Engineer: The target is trafficking protein particle complex subunit 2-like protein.

Target sequence: MAVCIAVIAKENYPLYIRSTPTENELKFHYMVHTSLDVVDEKISAMGKALVDQRELYLGLLYPTEDYKVYGYVTNSKVKFVMVVDSSNTALRDNEIRSMFRKLHNSYTDVMCNPFYNPGDRIQSSGSVSLSRAFDNMVTSMMIQVC

Starting binder: GIVERIRRAMRRGDFRRAKALTDRLLRRDPDSRKVRRLDRLINFFLSYREEGQEQIAEFFRRSLARLLDEL

In silico complex, binder last:
């Protein structure tokens, strides 16, 4: 179960951020922002080798006392960030990777909408049904372990 | 310099100018980790402000100010 899921534009502003409705909401938004420092470092370390990859799972970006932050980047340089509670031992690396692939596929469906302008927020896309389908996918990732 | 101009723009609430100046600083010094972080902070701030998320936007505004003092 993820506690925060974010989609970040190539230009490093949020296209979508959703977190569990808790007193810690601000903390998750800041953790997402902070994670982009680590994303930049990992991309820089790979250099031009990254250009040949279509999709790149970055794995665990960093842990905190209560959370683990995972990253993923597309070939178009859109970043996905996922924050998971550290106590959740049910989510293994393969499951996190699978969740990112589902998220990427759902994002691609939004991008295929002819009324969607790249760089727009996902919830302001021209297709309400595609926006809602994306939200439903995120909801399933955030509620999954009950 | 340009950092002080960004700081003044942010204090005055001229966020479009602050963003334009930050873009200029990033073009001049694109590999600086602090400048890249500054760019991300202002982009997040503007995004939250546009959505009317004032509490989150204010947190990012304060973080942005702190980073400017370090530069």
């Amino acid at each position: 179960m993820a506690v925060c899921i974010a989609v970040i534009a190539k230009e490093n502003y949020p296209l979508y951020i959703r977190s569990t409705p808790t007193e810690n909401e601000l903390k998750f938004h800041y953790m997402v922002h902070t994670s982009l420092d680590v994303v930049d470092e990992k991309i820089s370390a790979m250099g031009k080798a990254l250009v040949d990859q279509r999709e790149l799972y970055l794995g665990l970006l960093y842990p905190t006392e209560d959370y683990k932050v995972y990253g993923y980047v597309t070939n178009s340089k859109v970043k996905f960030v996922m924050v998971v509670d550290s106590s959740n031992t049910a989510l293994r690396d393969n499951e996190i990777r699978s969740m990112f692939r589902k998220l990427h596929n759902s994002y691609t469906d939004v991008m295929c909408n002819p009324f969607y302008n790249p760089g727009d927020r996902i919830q302001s896309s021209g297709s309400v049904s595609l926006s809602r389908a994306f939200d439903n996918m995120v909801t399933s990732m955030m509620i999954q372990v009950c | 310099g340009i950092v002080e101009r960004i700081r003044r723009a942010m204090r005055r609430g001229d966020f479009r100018r602050a963003k334009a100046l930050t873009d200029r600083l990033l073009r001049r010094d694109p590999d600086s980790r602090k400048v890249r972080r500054l760019d991300r902070l202002i982009n997040f701030f503007l995004s939250y402000r546009e959505e009317g998320q004032e509490q989150i936007a204010e947190f990012f505004r304060r973080s942005l100010a702190r980073l400017l003092d370090e530069l």

Analyst: All structures and binding outcomes here are computed, not measured.

Engineer: Is it correct that F44W/I56M outperforms the starting binder?

Analyst: No, it is predicted to underperform. On binder helix 3, the larger W44 reaches target I8 and I17 but leaves Y13, while M56 on helix 4 adds target E25. Binder R40 loses its salt bridge to target D40, so the extra bulk may disturb neighbouring contacts.

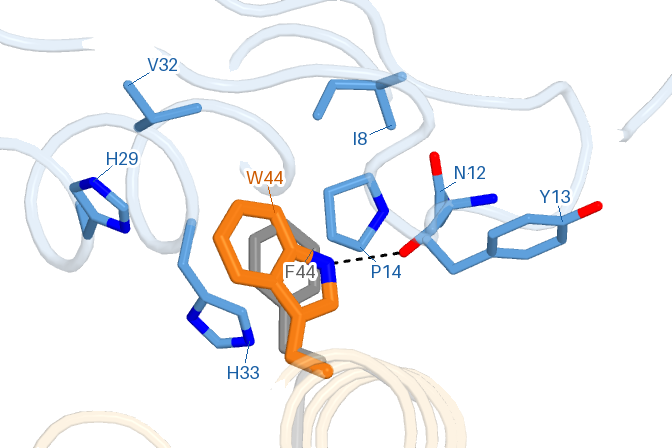
F44W near target Y13, P14 and H33, with the old side chain gray, the new one orange and target residues blue. Each close-up shows one of several predicted models, with close polar atoms joined by dashes; some don't hold up in repeat predictions, and the text doesn't count them.

Engineer: Tell me whether R33M/F44Q/F60A affects binding.

Analyst: Predicted binding weakens sharply, with no reliable pose. The swaps remove two aromatic rings that flank target H33, probably costing more than the loss of binder R33, which only grazes target E41.

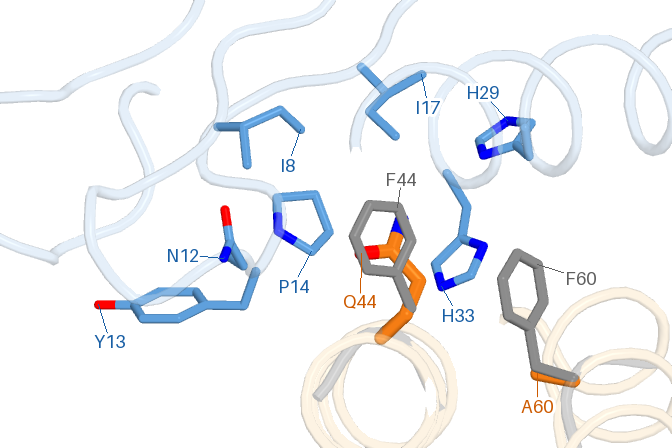
F44Q/F60A overlaid on the earlier pose, near target P14, H29 and H33.

Engineer: Does R40E/F44W strengthen binding?

Analyst: No, modelled binding gets much weaker, and the placement is uncertain. Binder R40 pairs with target D37 and D40, which would likely repel a glutamate, though W44 may contribute too.

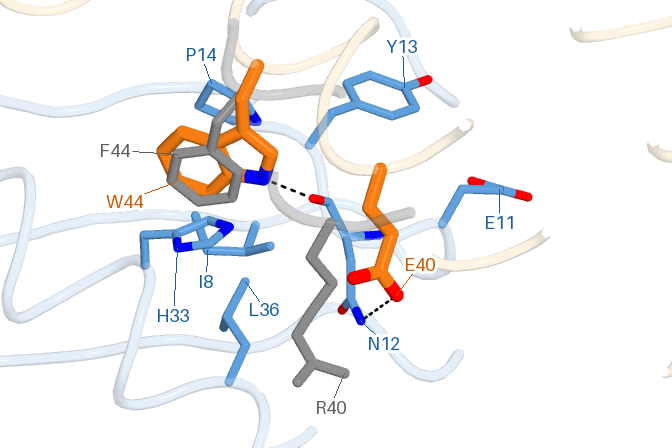
R40E/F44W near target N12, H33 and L36.

Engineer: Before I order L41M/E51D, does it hurt binding?

Analyst: No, it is predicted to help, and becomes the baseline. Like leucine, M41 rests against target H33 and makes a backbone hydrogen bond to it. D51 keeps the salt bridge to target R121 but loses the packing. Flexible methionine may fit better, but the contacts don't explain the gain.

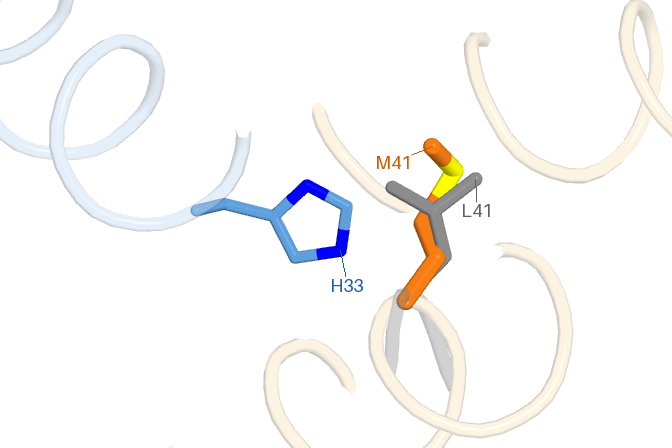
L41M beside target H33.

Engineer: Does L26Y/I42L/S47A show enhanced affinity over that baseline?

Analyst: No, predicted affinity is diminished. A47 still touches target P14 but loses serine's hydrogen bonds to target R121. That seems the likeliest cause, as binder positions 26 and 42 make no lasting target contact.

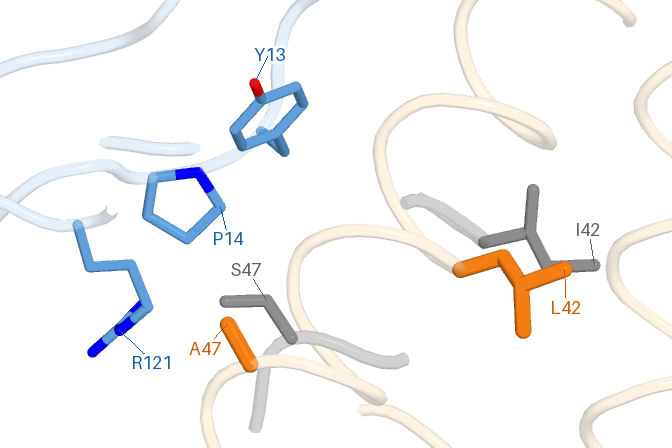
S47A/I42L with target Y13, P14 and R121.

Engineer: Is it fair to say R33S/Y48I/Q53N beats the baseline?

Analyst: No, it is predicted to fall far behind. S33 gives up the baseline's salt bridge to target E41. I48 still meets target H29 but lacks tyrosine's hydrogen bond there and its reach to target P14. A new hydrogen bond from N53 to target E25 apparently cannot compensate.

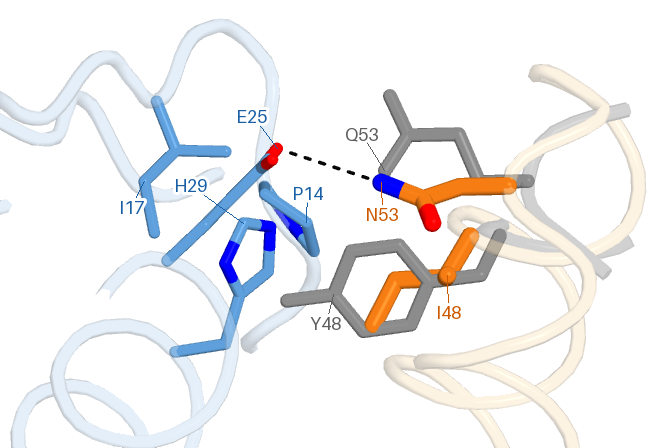
Y48I/Q53N near target P14, E25 and H29.

Engineer: Does E50D/D51P/F60I affect binding?

Analyst: It seems to: computed binding drops steeply, without a dependable pose. Binder E50 and D51 both pair with target R121 in the baseline. Proline removes one charge and may distort helix 3, while isoleucine may cover target H29 and H33 less well than a ring.

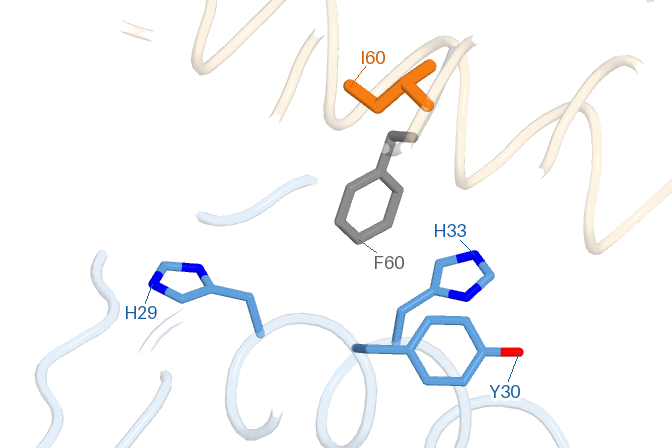
F60I overlaid on the earlier pose, near target H29, Y30 and H33.

Engineer: Does R37L/R40F/I56M make binding stronger?

Analyst: No, far weaker in the prediction, with no clear docking. Binder R37 and R40 both form salt bridges to target D37, and R40 also to target D40. Hydrophobic replacements probably leave that acidic patch without partners.

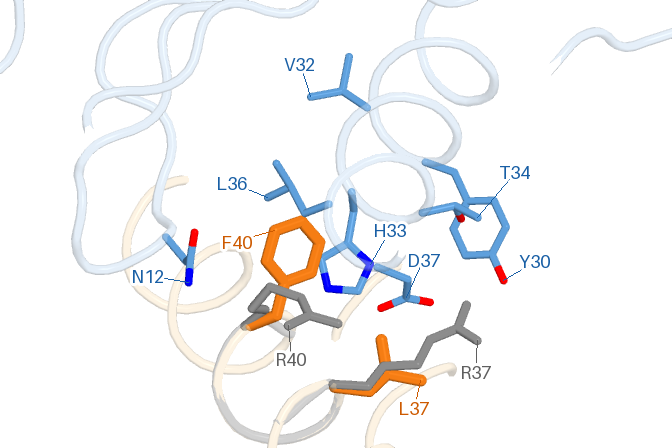
R37L/R40F overlaid on the earlier pose, near target Y30, L36 and D37.

Engineer: Before Y48H/E50F/F59L goes on the order sheet, does it hurt?

Analyst: Yes, predicted binding suffers badly, and the pose is unresolved. The swaps alter three contacts at once: binder Y48 with target P14 and H29, E50 with target R121, and F59 with target L26 and Y30. Smaller side chains or the lost charge could be responsible.

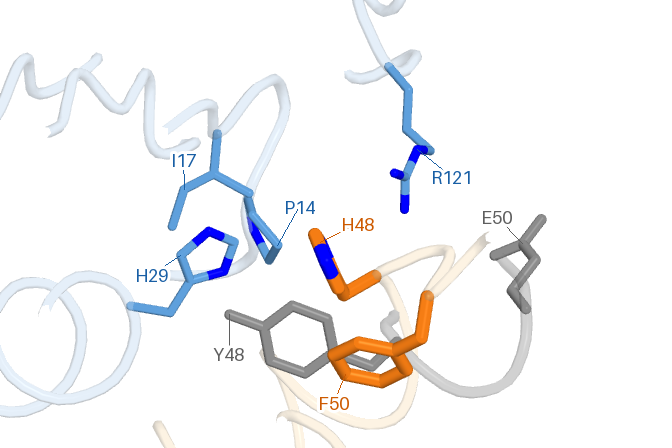
Y48H/E50F near target P14, H29 and R121.

Engineer: Does M41A/R61A enhance affinity?

Analyst: No, expected affinity is greatly diminished, and no convincing pose emerges. Alanine is probably too short to cover target H33 as methionine does. Binder R61 has no stable target contact, though it could matter indirectly.

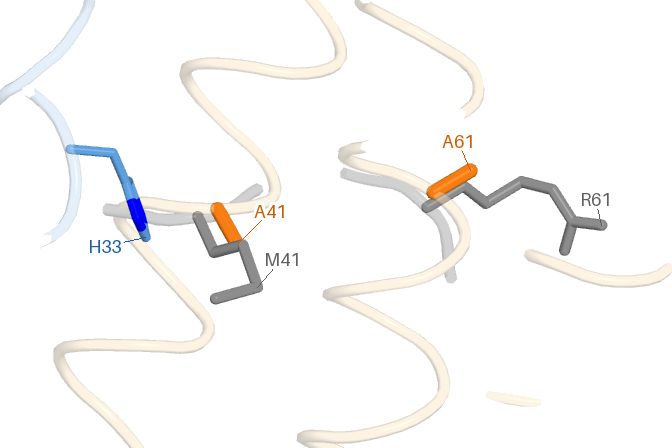
M41A/R61A with target H33.

Engineer: Would you say M41A/Q53R outperforms the baseline?

Analyst: No, it is predicted to underperform by a wide margin. A41 keeps the backbone hydrogen bond to target H33 but loses the packing, and binder F44 leaves target V32. These losses seem to outweigh a new salt bridge from binder loop residue R53 to target E25.

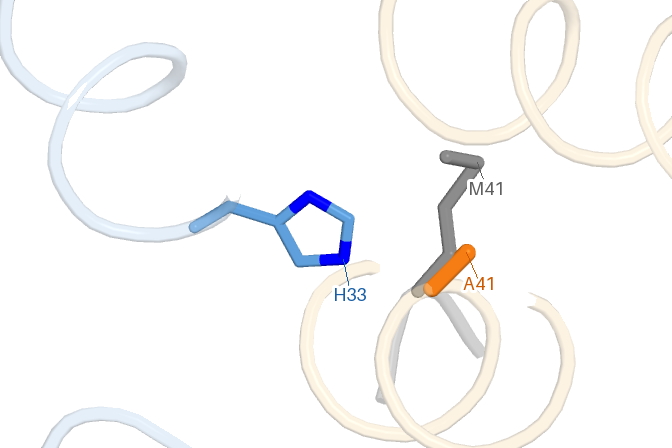
M41A beside target H33.

Engineer: Tell me whether F44Y/F60L changes binding.

Analyst: Modelled binding weakens greatly, leaving no trustworthy pose. Tyrosine adds a hydroxyl where F44 meets the nonpolar target P14, V32 and L36, and leucine removes a ring from target H29 and H33. Either could be costly.

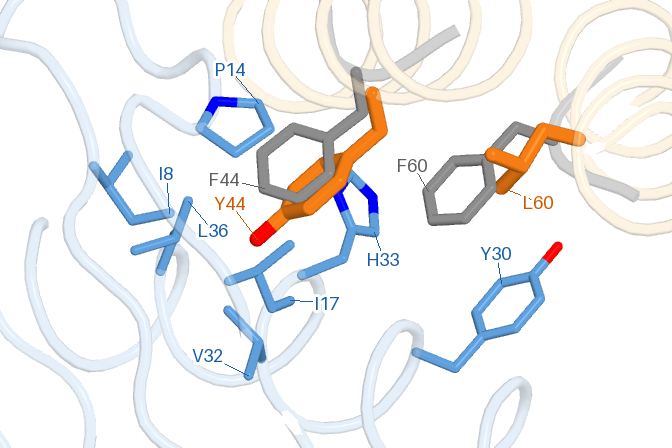
F44Y/F60L near target P14, V32, H33 and L36.

Engineer: Does D51E/Q53R/I56L strengthen binding?

Analyst: Yes, predicted binding strengthens, making this the baseline. The restored, longer E51 regains packing against target R121, R53 adds a salt bridge to target E25, and L56 keeps isoleucine's contacts with target L26 and H29. The added contacts plausibly help, but no swap is isolated.

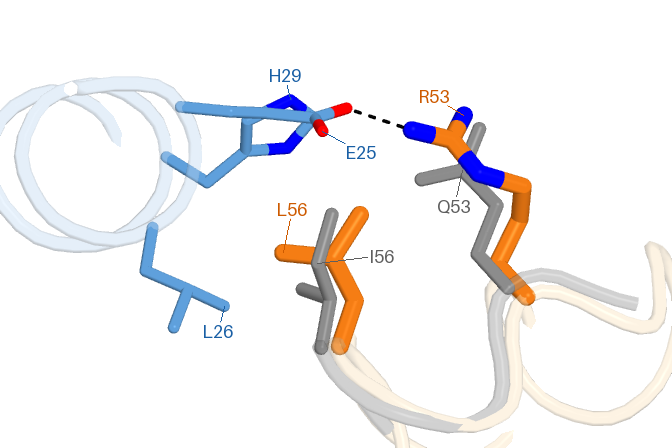
I56L/Q53R near target E25, L26 and H29.

Engineer: Before I order S47A/Y48H/E51D, does it harm binding?

Analyst: Yes, predicted binding suffers heavily. A47 loses the side-chain hydrogen bond to target R121, and D51 no longer packs there. H48 still bonds to target H29 but misses target P14. Three shorter side chains may loosen this region together.

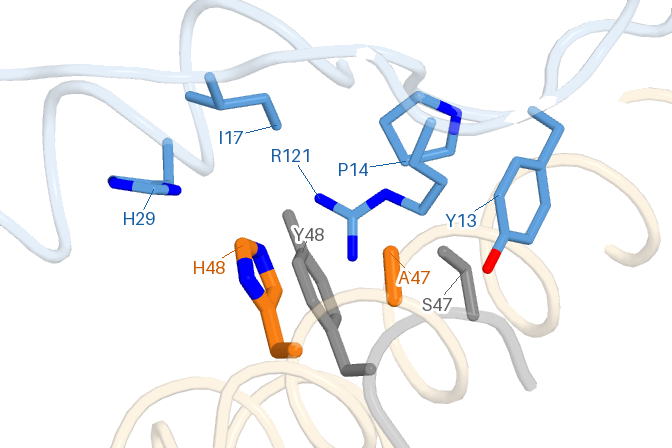
S47A/Y48H near target P14, H29 and R121.

Engineer: Does M41A/Q55E/L56I show higher affinity than the baseline?

Analyst: No, computed affinity is lower. A41 loses its packing against target H33, E55 leaves target L26, and binder F60 leaves target H29, while I56 keeps leucine's partners. The M41A trials all suggest that position needs bulk, though each includes other swaps.

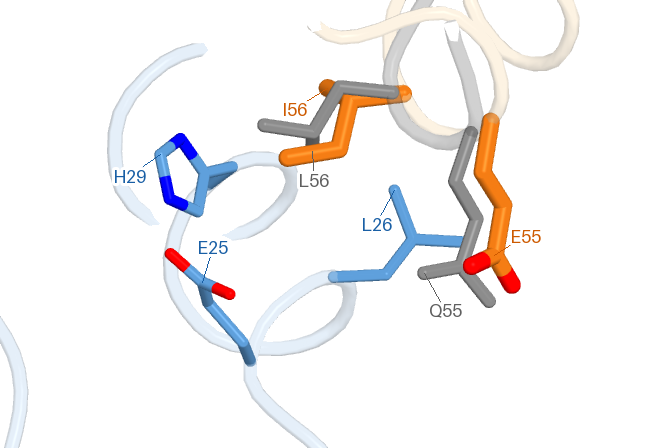
L56I/Q55E near target E25, L26 and H29.

Engineer: Is it correct that D31G/S47A/S63L binds better?

Analyst: No, it is predicted to bind worse. L63 settles against target Y30, which serine only brushes, and G31 stays out of the interface. However, A47 loses both hydrogen bonds to target R121, and binder F44 leaves target N12 and Y13, which may outweigh the gain.

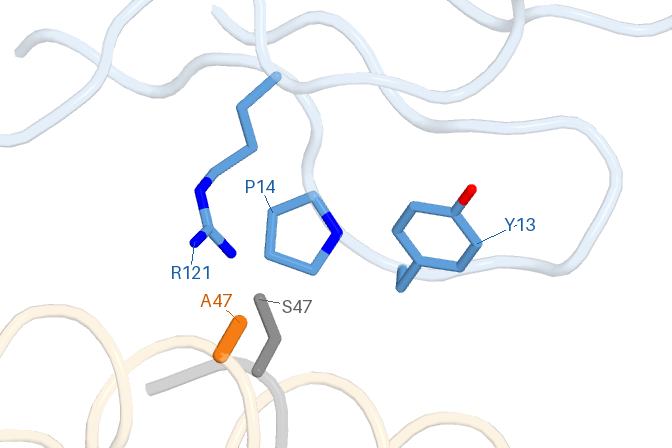
S47A near target Y13, P14 and R121.

Engineer: Tell me whether S47A/Q55R affects binding.

Analyst: It seems to: modelled binding weakens. R55 only skims target L26, where glutamine packs, and A47 again loses the bonds to target R121. Binder F44 leaves target N12 and Y13 in every S47A trial, so serine may help seat helix 3.

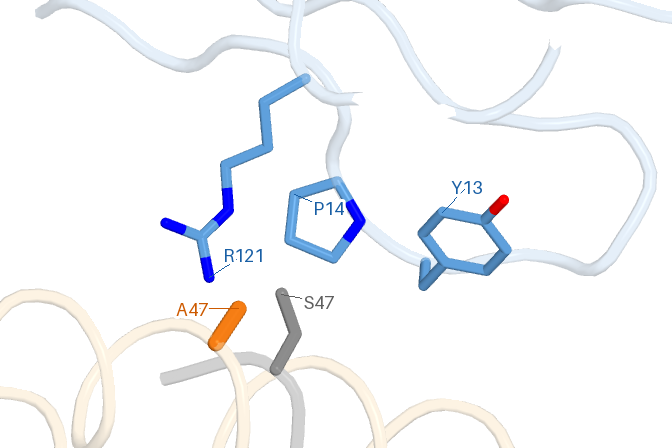
S47A beside target Y13, P14 and R121.

Engineer: Does L26Y/D39H/Y48H strengthen binding?

Analyst: No, predicted binding gets far weaker, with no settled pose. Of the replaced binder residues, only Y48 steadily touches the target, at P14 and H29. Every trial replacing it fares much worse, which suggests tyrosine's reach matters, although other swaps always accompany the change.

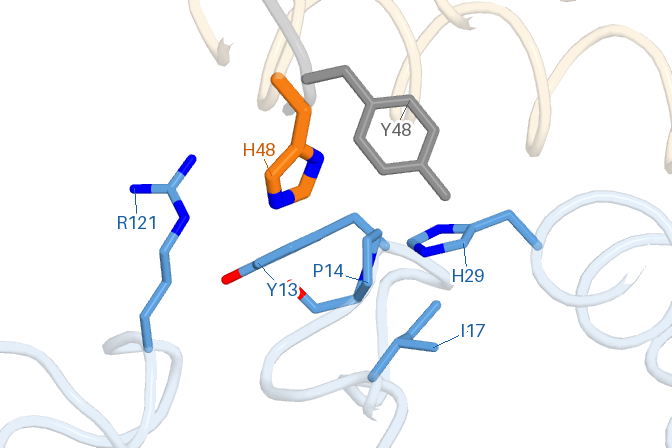
Y48H overlaid on the earlier pose, near target P14 and H29.

Engineer: Which design comes out best?

Analyst: The one carrying L41M/Q53R/I56L, which has a confidently modelled interface and is predicted to bind better than the start.

Final sequence: GIVERIRRAMRRGDFRRAKALTDRLLRRDPDSRKVRRLDRMINFFLSYREEGREQLAEFFRRSLARLLDEL

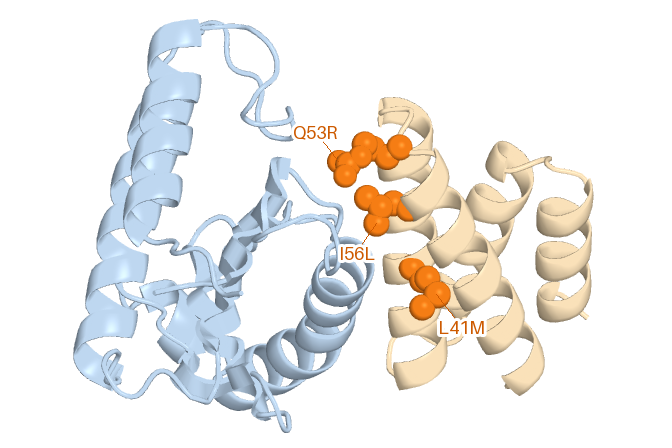
The final complex, with the target pale blue, the binder pale orange and side chains that differ from the start as orange spheres.

Engineer: What does this target want from a binder?

Analyst: The predictions favor an aromatic core with charged edges, though swaps come in groups, so individual roles are inferred. In the core, they favor binder F44 and F60 around target H33, Y48 spanning target P14 and H29, and a long nonpolar M41 against target H33. Beside these, hydrophobic binder L56 and F59 cover target L26.

At the edges, they favor binder arginines at 33, 36, 37 and 40 facing target D37, D40 and E41, with another at 53 facing target E25. Target R121 is best served by the hydroxyl of binder S47 and glutamates at 50 and 51.

The predictions argue against replacing the core aromatics, even with other rings, trimming binder position 41 or 47 to alanine, or setting acidic or hydrophobic side chains opposite the target's acidic patch.